# Mutating an antibody Fv against a Halobacteriales phage repressor protein

The site on this phage repressor protein from Halobacteriales poses a mixed chemical problem. Exposed nonpolar side chains lie close to acidic ones, so an antibody must cover a hydrophobic surface without stranding the neighboring charges away from water. All structures and binding effects described here come from computation, and none is an experimental result.

Target sequence: MTNADNMILEFFEENLLALPPSVVSYHLDFSRTHIRNRMRKLESEGLLNKVHEQRGYYEITQKGLDYLAGELKAEDLEFDD

Starting Fv: VH: EVQLVESGGGLVQPGGSLRLSCAASGFNIEKSFIHWVRQAPGKGLEWVGWIAAAVGITDYADSVKGRFTISADTSKNTAYLQMNSLRAEDTAVYYCARLEVKGGYWGQGTLVTVSS VL: DIQMTQSPSSLSASVGDRVTITCRASQDSSRRSAWYQQKPGKAPKLLIYSASKLASGVPSRFSGSGSGTDFTLTISSLQPEDFATYYCQQWYWGMITFGQGTKVEIK

Computed backbone of the complex, before any changes:
């Protein structure tokens, strides 16, 4: 988990919408490439889910909300920090 | 002070078109998601759609997809709802709102009546 | 497709009564559920978010609870200003869905 990962998940918790990386990167003031890469990693860990496969929209999962609530430890996730 | 003011409501015949405006003040719509929510007389609330104004990304409820278009003019700090092919069931008070999980700001609503 | 069903559709109560309104969602929505209050001619006002969290400025007599698919709004001691229509609401799959509403009337 990086600082950007937590910021992405918190943004989705605040705005429970299906969002593409372009919207997330604009609002968090990170590069689009960085945000896209981190959103893919978060999806691979089950913290985000793709809603529209062809459009690249993501939403936060229950697992993602549990992580933010402290009900899921970061050590239970497979991240290559 | 954050405010949203809808305008452009009125009487229109079935099959007609109408454009609603949502003028925002006290915040920059580029940093927000603007939603449209409607309420038919004596009925409940129905979400219509949203826009991320800075990037022009939108999404819509199935009931209006293909007929309604949400847009924004960030230089005027204003969002729009273009309604085409209007039907009687589109009769409602239309609200624009800046919505977040912890709360939001709503306009006063504007009435759209679709009737012969 | 998410369906939300509120019960009851209306109720009559007196000032001081404990009022309970329920909402059933077609899917688990524990942190995606909210409750709104709406008075005639006014925009809706958020009362409860994330199933049980009180929105800013909302009196503590309002509370929310629920797990899985069943959610409850409780008013512990009804006040004259609480006569209104209440809606449950969900954030799901990029959509916002509202229940059909519960009208709380003076007895």
């Amino acid at each position: 988990m990086t600082n950007a990962d937590n910021m992405i998940l918190e943004f989705f918790e605040e705005n429970l919408l299906a969002l593409p990386p372009s919207v997330v990167s604009y609002h968090l003031d990170f590069s689009r490439t960085h945000i896209r890469n981190r959103m893919r990693k978060l999806e691979s860990e089950g913290l985000l889910n793709k809603v529209h496969e062809q459009r690249g929209y993501y939403e936060i999962t229950q697992k993602g909300l549990d992580y933010l609530a402290g009900e899921l430890k970061a050590e239970d996730l497979e991240f290559d920090d | 002070e954050v405010q949203l003011v809808e305008s452009g409501g009125g009487l229109v015949q079935p099959g007609g078109s109408l454009r609603l405006s949502c003028a925002a003040s006290g915040f920059n719509i580029e940093k927000s998601f603007i939603h449209w929510v409607r309420q038919a007389p004596g009925k409940g609330l129905e979400w219509v759609g949203w826009i991320a104004a800075a990037v022009g990304i939108t999404d819509y409820a199935d009931s209006v997809k293909g007929r309604f278009t949400i847009s924004a003019d960030t230089s005027k700090n204003t969002a729009y709802l273009q309604m085409n092919s209007l039907r009687a069931e589109d009769t409602a008070v239309y609200y624009c709102a800046r919505l977040e999980v912890k709360g939001g700001y709503w306009g006063q609503g504007t009435l759209v009546t679709v009737s012969s | 497709d998410i369906q939300m069903t509120q019960s009851p559709s209306s109720l009559s109560a007196s000032v001081g009564d404990r009022v309970t309104i329920t909402c059933r969602a077609s899917q688990d929505s524990s942190r995606r559920s909210a409750w709104y209050q709406q008075k005639p001619g006014k925009a809706p006002k958020l009362l409860i978010y994330s199933a049980s969290k009180l929105a800013s400025g909302v009196p503590s007599r309002f509370s929310g609870s629920g797990s899985g698919t069943d959610f409850t709004l409780t008013i512990s001691s009804l006040q004259p200003e609480d006569f209104a229509t209440y809606y449950c609401q969900q954030w799901y799959w990029g959509m916002i869905t509202f229940g059909q509403g519960t009208k709380v009337e003076i007895k």

Numbering runs sequentially along each chain. Antibody residues are marked heavy or light, and unmarked residues belong to the target. Each round mutates the reference, meaning the best design so far, and is compared with it.

## Round 1: heavy 33 and 101

Mutating heavy phenylalanine 33 to threonine and heavy valine 101 to serine makes predicted binding much weaker. In the reference, heavy Phe33 of CDR-H1 lies against Phe11, Asn15, Leu17, Leu19, Val23 and His27, while heavy Val101 of CDR-H3 touches Glu14 and Leu16. The variant cannot be placed reliably, so lost nonpolar surface is only a likely explanation. The starting design remains the reference.

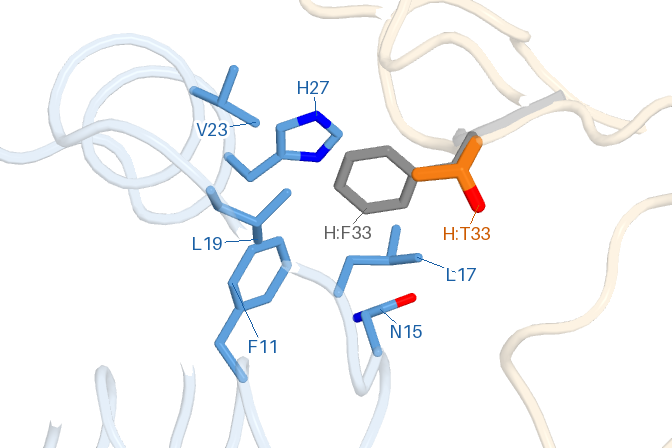
Heavy Phe33 to threonine, overlaid on the reference pose near Phe11, Leu17 and Leu19, with the old side chain gray, the new one orange and target residues blue. Throughout, dashed lines are the polar contacts of just the one model drawn; only those that persist from model to model count as bonds in the text.

## Round 2: heavy 35 and light 91

Heavy histidine 35 to arginine, with light tryptophan 91 to phenylalanine, sends computed binding sharply down. Heavy Arg35 keeps the histidine's contact with Leu17 and adds a hydrogen bond to the Asn15 backbone. In CDR-L3, the smaller ring retains Leu16 but loses Leu17. A charge beside a less well covered leucine may be costly, and the pair is dropped.

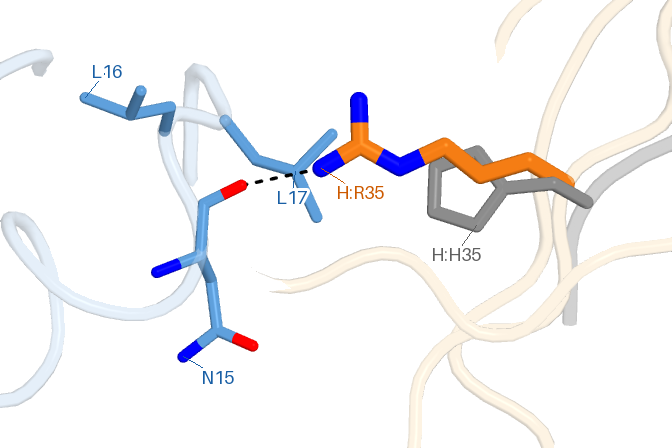
Heavy His35 to arginine beside Asn15, Leu16 and Leu17.

## Round 3: heavy 32 and 99

The combination of heavy serine 32 to asparagine and heavy leucine 99 to asparagine is predicted to impair binding. Before and after, heavy 32 only grazes His27 and heavy 99 only grazes Asn15. Elsewhere, heavy Val55 leaves Val23, while the light chain gains contacts with Glu59 and Gln62. These changes offer no clear explanation, and the reference stands.

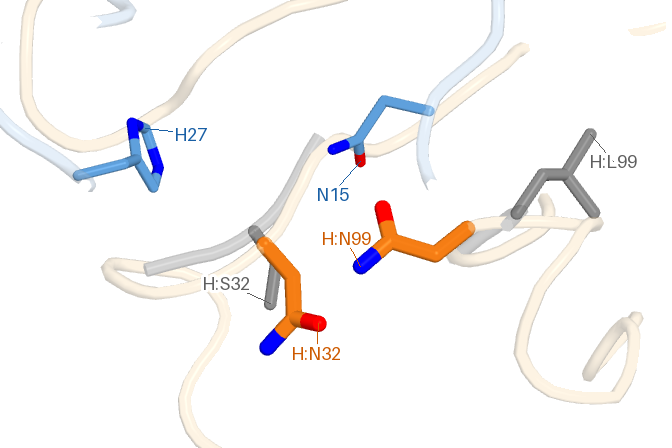
Heavy Ser32 and Leu99, each mutated to asparagine, with Asn15 and His27.

## Round 4: heavy 33 and 52

Predicted binding is weaker with heavy phenylalanine 33 to isoleucine and heavy alanine 52 to serine. Isoleucine still reaches Asn15, Leu17 and Leu19, but gives up Phe11, Val23 and His27, suggesting that a branched chain cannot span the patch as the ring does. In CDR-H2, heavy Ser52 meets Val23 as alanine did, now with a more polar side chain. Neither mutation is kept.

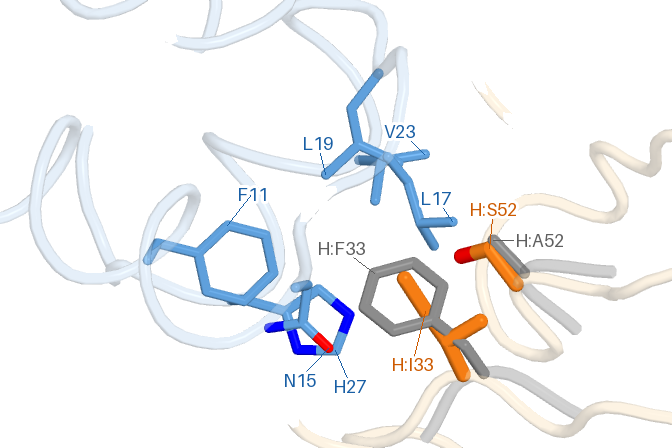
Heavy Phe33 to isoleucine and heavy Ala52 to serine, near Phe11, Leu17, Leu19 and Val23.

## Round 5: heavy 33 and 55

Changing heavy phenylalanine 33 to tyrosine and heavy valine 55 to methionine is predicted to destabilize the complex severely. Tyrosine preserves most of the ring's packing and hydrogen bonds to His27, and methionine retains the valine's contact with Val23, although heavy His35 loses Leu17. The contacts hardly account for so large a decline. Crowding or the cost of burying a hydroxyl is possible, and the variant is set aside.

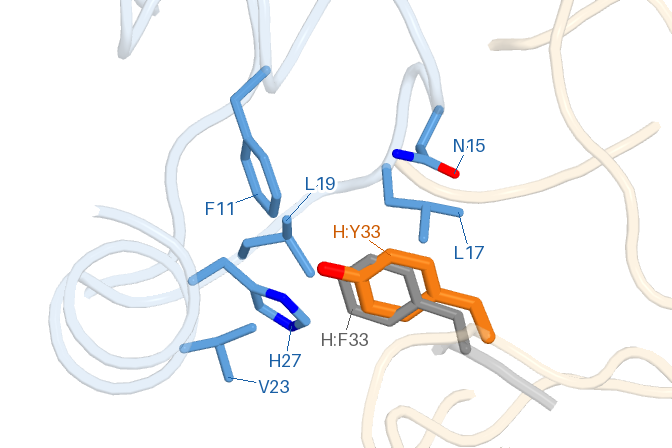
Heavy Phe33 to tyrosine among Phe11, Leu17, Leu19, Val23 and His27.

## Round 6: heavy 50 and light 94

Heavy tryptophan 50 to leucine, together with light glycine 94 to isoleucine, is predicted to be highly damaging. In the reference, the CDR-H2 tryptophan covers Leu17 and Leu19, and the CDR-L3 glycine's backbone hydrogen bonds to Glu59. No dependable binding geometry emerges for the variant, which is discarded. Leucine may cover too little, or isoleucine may strain the loop.

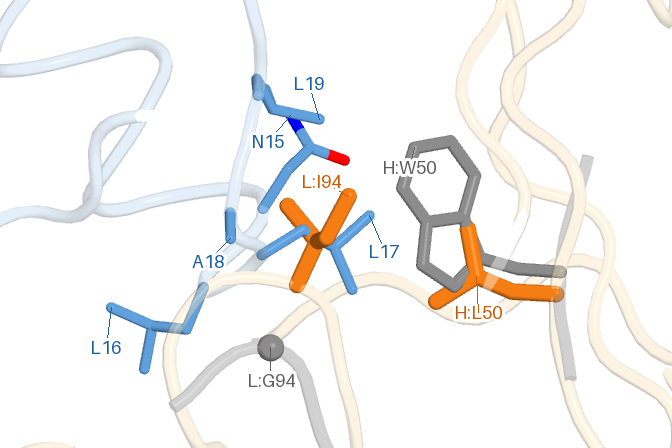
Heavy Trp50 to leucine and light Gly94 to isoleucine, superimposed on the reference pose near Leu17, Ala18 and Leu19.

## Round 7: heavy 33 and 57

With heavy phenylalanine 33 to methionine and heavy isoleucine 57 to lysine, computed binding goes down steeply. Heavy Ile57 of CDR-H2 originally rests on Pro20, Val23 and Tyr57. Lysine would bring charge to that largely nonpolar surface, while methionine replaces a rigid ring with a flexible chain. The variant's position is too uncertain to check either idea, and the reference is unchanged.

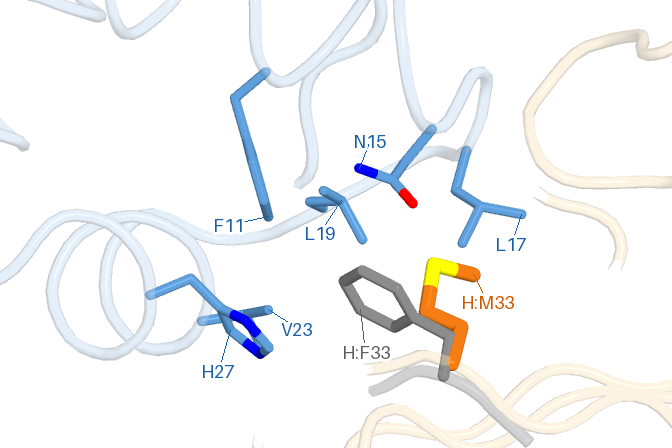
Heavy Phe33 to methionine, placed on the reference pose near Phe11, Leu17 and Leu19.

## Round 8: heavy 52 and light 31

Mutating heavy alanine 52 to isoleucine and light arginine 31 to tyrosine is predicted to impair binding greatly. In CDR-L1, tyrosine keeps the arginine's contact with Leu65 but forfeits its salt bridges to Asp66 and Glu71. Heavy Ile52 still touches only Val23, which heavy Val55 now loses. Either the missing charge or an awkward fit of the branched side chain could be responsible, and both mutations are dropped.

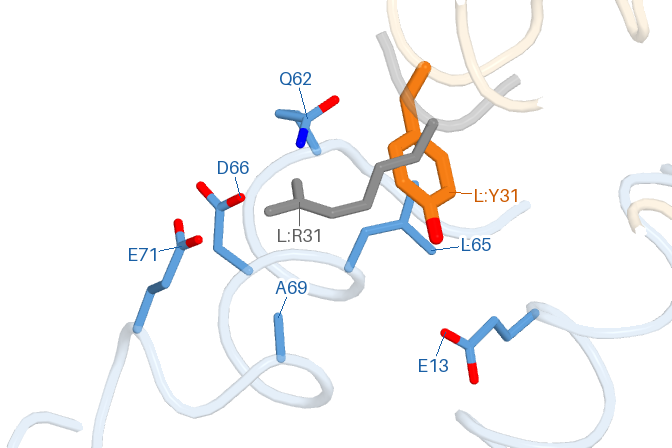
Light Arg31 to tyrosine beside Leu65, Asp66 and Glu71.

## Round 9: heavy 32 and 101

Heavy serine 32 to aspartate and heavy valine 101 to asparagine leave predicted binding far weaker. Heavy Asn101 touches Glu14 but lacks the valine's backbone hydrogen bond to it and its packing on Leu16. Heavy Asp32, like the serine, scarcely meets His27, yet it adds negative charge near an acidic target. The two effects cannot be separated here, and the variant is not retained.

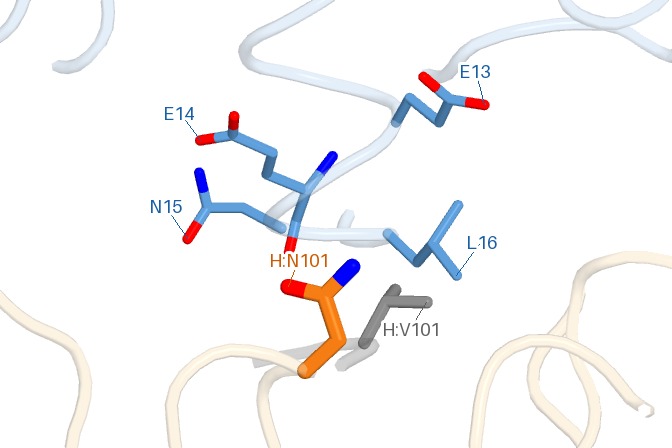
Heavy Val101 to asparagine near Glu13, Glu14 and Leu16.

## Round 10: light 91 and 94

Computed binding goes down with light tryptophan 91 to tyrosine and light glycine 94 to asparagine. Tyrosine maintains contact with Leu16 and Leu17, but light Asn94 loses the backbone bond to Glu59 and only brushes Ala18 and Arg55. Heavy Ala52, Val55 and Ile57 all lose Val23, which new light-chain salt bridges to Glu13 and Glu59 apparently do not offset. The reference stays.

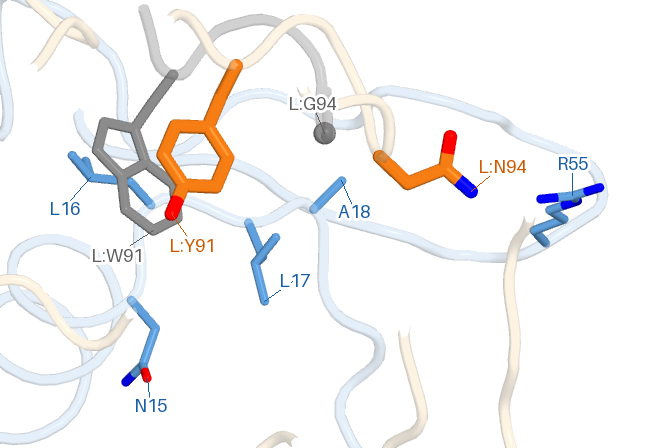
Light Trp91 to tyrosine and light Gly94 to asparagine, with Leu16, Leu17, Ala18 and Arg55.

## Round 11: heavy 33 and 52

Heavy phenylalanine 33 to tryptophan, paired with heavy alanine 52 to methionine, is predicted to destabilize the complex strongly. Both original residues touch Val23, so enlarging them together may overfill the space around it. The variant has no trustworthy placement to confirm this and is not carried forward.

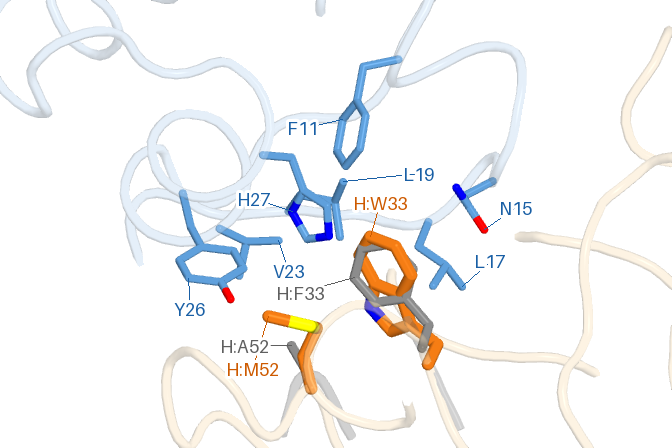
Heavy Phe33 to tryptophan and heavy Ala52 to methionine, overlaid on the reference pose near Phe11, Val23 and His27.

## Round 12: heavy 101 and 104

Predicted binding is stronger with heavy valine 101 to asparagine and heavy glycine 104 to alanine. This time heavy Asn101 preserves the backbone bond to Glu14 and the packing on Glu14 and Leu16, and its amide adds a hydrogen bond to the Glu13 backbone. Heavy 104 makes no lasting target contact in either form, though alanine might steady CDR-H3. The contrast with round 9 suggests that the asparagine's effect depends on the accompanying mutation. This variant becomes the reference.

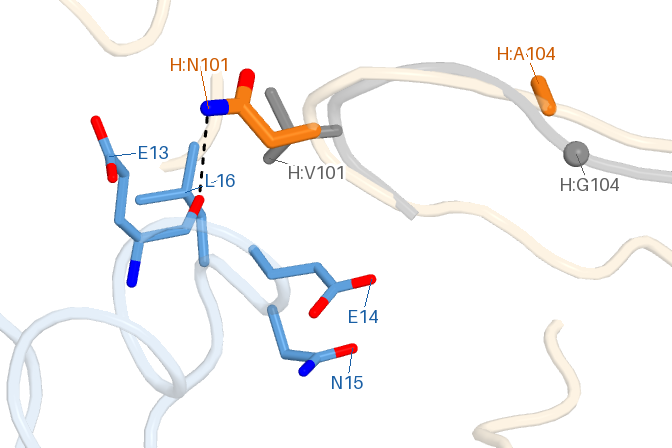
Heavy Val101 to asparagine and heavy Gly104 to alanine, shown with Glu13, Glu14 and Leu16.

## Round 13: heavy 33 and 59

Changing heavy phenylalanine 33 to glycine and heavy aspartate 59 to phenylalanine makes computed binding fall sharply. Glycine leaves only faint contact with Asn15 and Leu17. In CDR-H2, heavy 59 trades a salt bridge to Arg55 for packing on Val51, Gln54 and Tyr57. The Fv shifts, and light Arg31 loses Asp66 and Glu71. A ring added at the edge seems not to replace one at the center, and the round 12 design remains the reference.

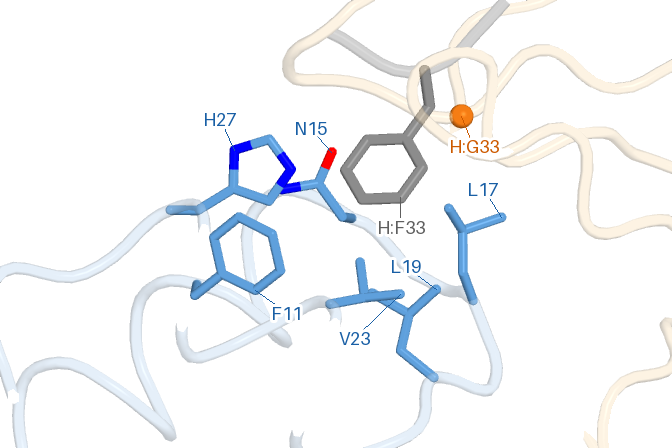
Heavy Phe33 to glycine, with Phe11, Asn15, Leu17 and Leu19.

## Round 14: heavy 30 and 54, light 93

Together, heavy glutamate 30 to serine, heavy alanine 54 to glycine and light tryptophan 93 to asparagine are predicted to be advantageous. Heavy 30 stays on the fringe of Tyr26 and His27. Heavy Gly54 largely withdraws from Tyr26, while heavy Lys31 now packs against that residue and hydrogen bonds to its backbone. Light Asn93 gives up Val51 but keeps the backbone bond to Glu59. Less negative charge and more room around Tyr26 may both help, and all three mutations enter the reference.

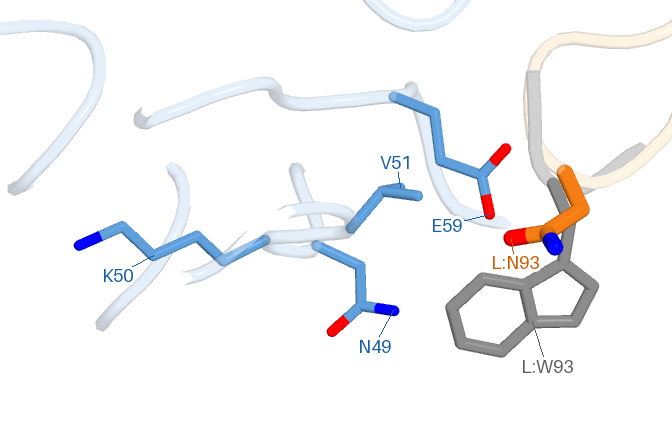
Light Trp93 to asparagine near Val51 and Glu59.

## Round 15: heavy 52 and 102

Heavy alanine 52 to tyrosine and heavy lysine 102 to arginine are predicted to improve binding. Tyrosine extends beyond Val23 to Tyr26 and His27, hydrogen bonding to the histidine, which heavy Phe33 no longer touches. Where lysine only skimmed Glu14, heavy Arg102 forms salt bridges to Glu13 and Glu14 and a backbone hydrogen bond to Glu14. Heavy Lys31 also pairs with Asp29 and moves its hydrogen bond to the His27 backbone. Aromatic packing and charge pairing both plausibly contribute, and the variant is the new reference.

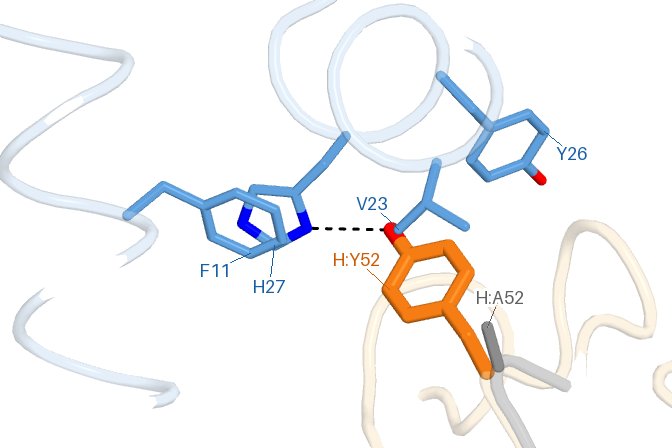
Heavy Ala52 to tyrosine beside Val23, Tyr26 and His27.

## Round 16: heavy 52 and 54, light 91

Mutating heavy tyrosine 52 to leucine, heavy glycine 54 to methionine and light tryptophan 91 to glutamine leaves predicted binding much weaker. Leucine keeps Val23 and His27 but loses Tyr26 and the hydrogen bond. Methionine moves onto Tyr26, and heavy Lys31 loses its polar links to His27 and Asp29. Light Gln91 bonds to Glu59 but uncovers Leu17. The loss of both aromatic rings is a plausible cause, and the reference is kept.

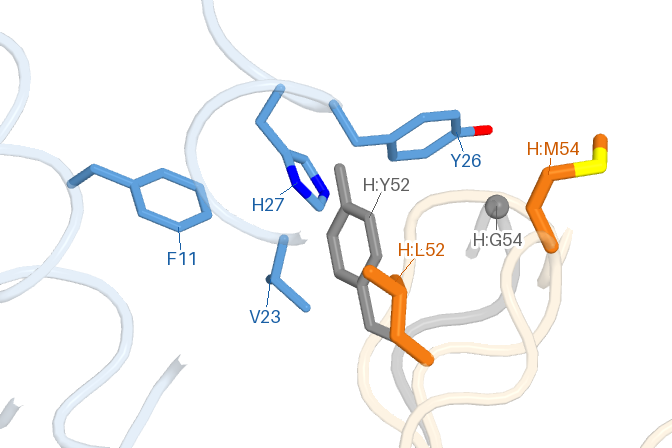
Heavy Tyr52 to leucine and heavy Gly54 to methionine, near Val23, Tyr26 and His27.

## Round 17: heavy 31 and light 94

Heavy lysine 31 to arginine, with light glycine 94 to aspartate, is predicted to be tolerated, with little net change. Arginine retains His27 but loses Tyr26 and the Asp29 salt bridge. Light 94, by now only marginally in contact, gains a salt bridge to Arg55 and packing on Tyr57. Gains and losses may roughly cancel, and the pair is not adopted.

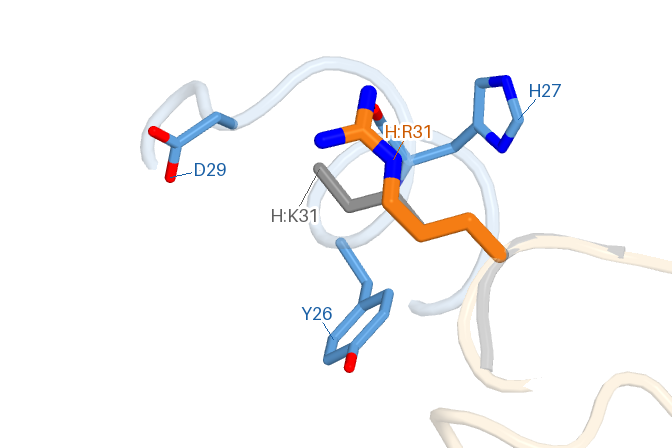
Heavy Lys31 to arginine near Tyr26, His27 and Asp29.

## Round 18: light 31, 32 and 95

Computed binding is essentially unchanged by light arginine 31 to serine, light arginine 32 to leucine and light methionine 95 to threonine. Serine abandons the salt bridges to Asp66 and Glu71 and most contact with Leu65. Leucine exchanges a hydrogen bond to the Ile60 backbone for packing on Leu16 and Leu65, while light 95 remains without steady target contact. Nonpolar packing may compensate for the lost polar contacts, so the salt bridges alone are a doubtful explanation for round 8. The reference is unchanged.

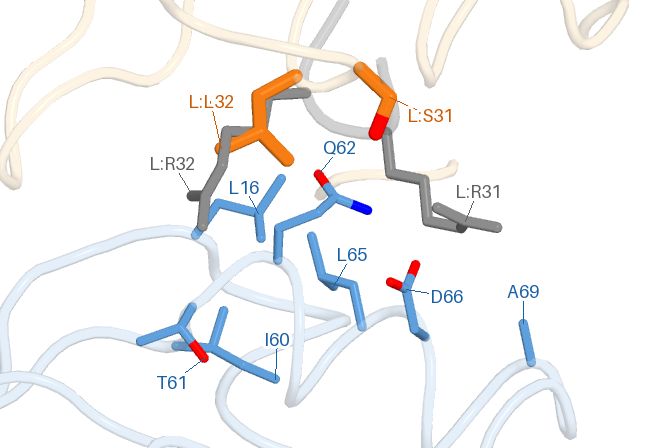
Light Arg31 to serine and light Arg32 to leucine, with Leu16, Ile60, Leu65 and Asp66.

## The final design and what the site favors

The best design is that of round 15, which also carries the mutations of rounds 12 and 14. Its interface is modelled with confidence, and its predicted binding is much stronger than that of the starting Fv.

Final Fv: VH: EVQLVESGGGLVQPGGSLRLSCAASGFNISKSFIHWVRQAPGKGLEWVGWIYAGVGITDYADSVKGRFTISADTSKNTAYLQMNSLRAEDTAVYYCARLENRGAYWGQGTLVTVSS VL: DIQMTQSPSSLSASVGDRVTITCRASQDSSRRSAWYQQKPGKAPKLLIYSASKLASGVPSRFSGSGSGTDFTLTISSLQPEDFATYYCQQWYNGMITFGQGTKVEIK

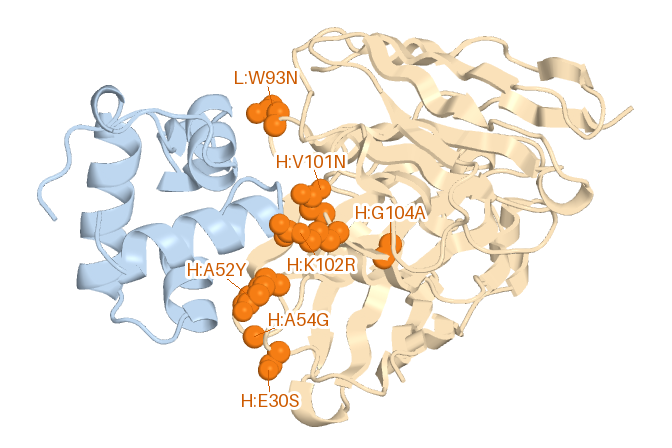
The final complex, with the target pale blue, the Fv pale orange and side chains that differ from the start as orange spheres.

Because mutations always arrive in groups, preferences at single positions are inferences. The predictions favor aromatic cover over Phe11, Leu16, Leu17 and Leu19, supplied by heavy Phe33, heavy Trp50 and light Trp91, with heavy His35 alongside. Every variant replacing one of these fares worse. Around Val23, Tyr26 and His27, they favor tyrosine at heavy 52, glycine at heavy 54 and nonpolar side chains at heavy 55 and 57.

At the acidic rim, the predictions favor hydrogen-bond donors and positive charge: heavy Asn101 and Arg102 facing Glu13 and Glu14, and heavy Lys31 facing Asp29. Light 31 and 32 appear more adaptable, accepting either the arginines or serine with leucine. The changes to avoid, on this computed evidence, are resizing the central aromatic residues, placing charge against the nonpolar patch, and giving up its packing for an extra polar contact.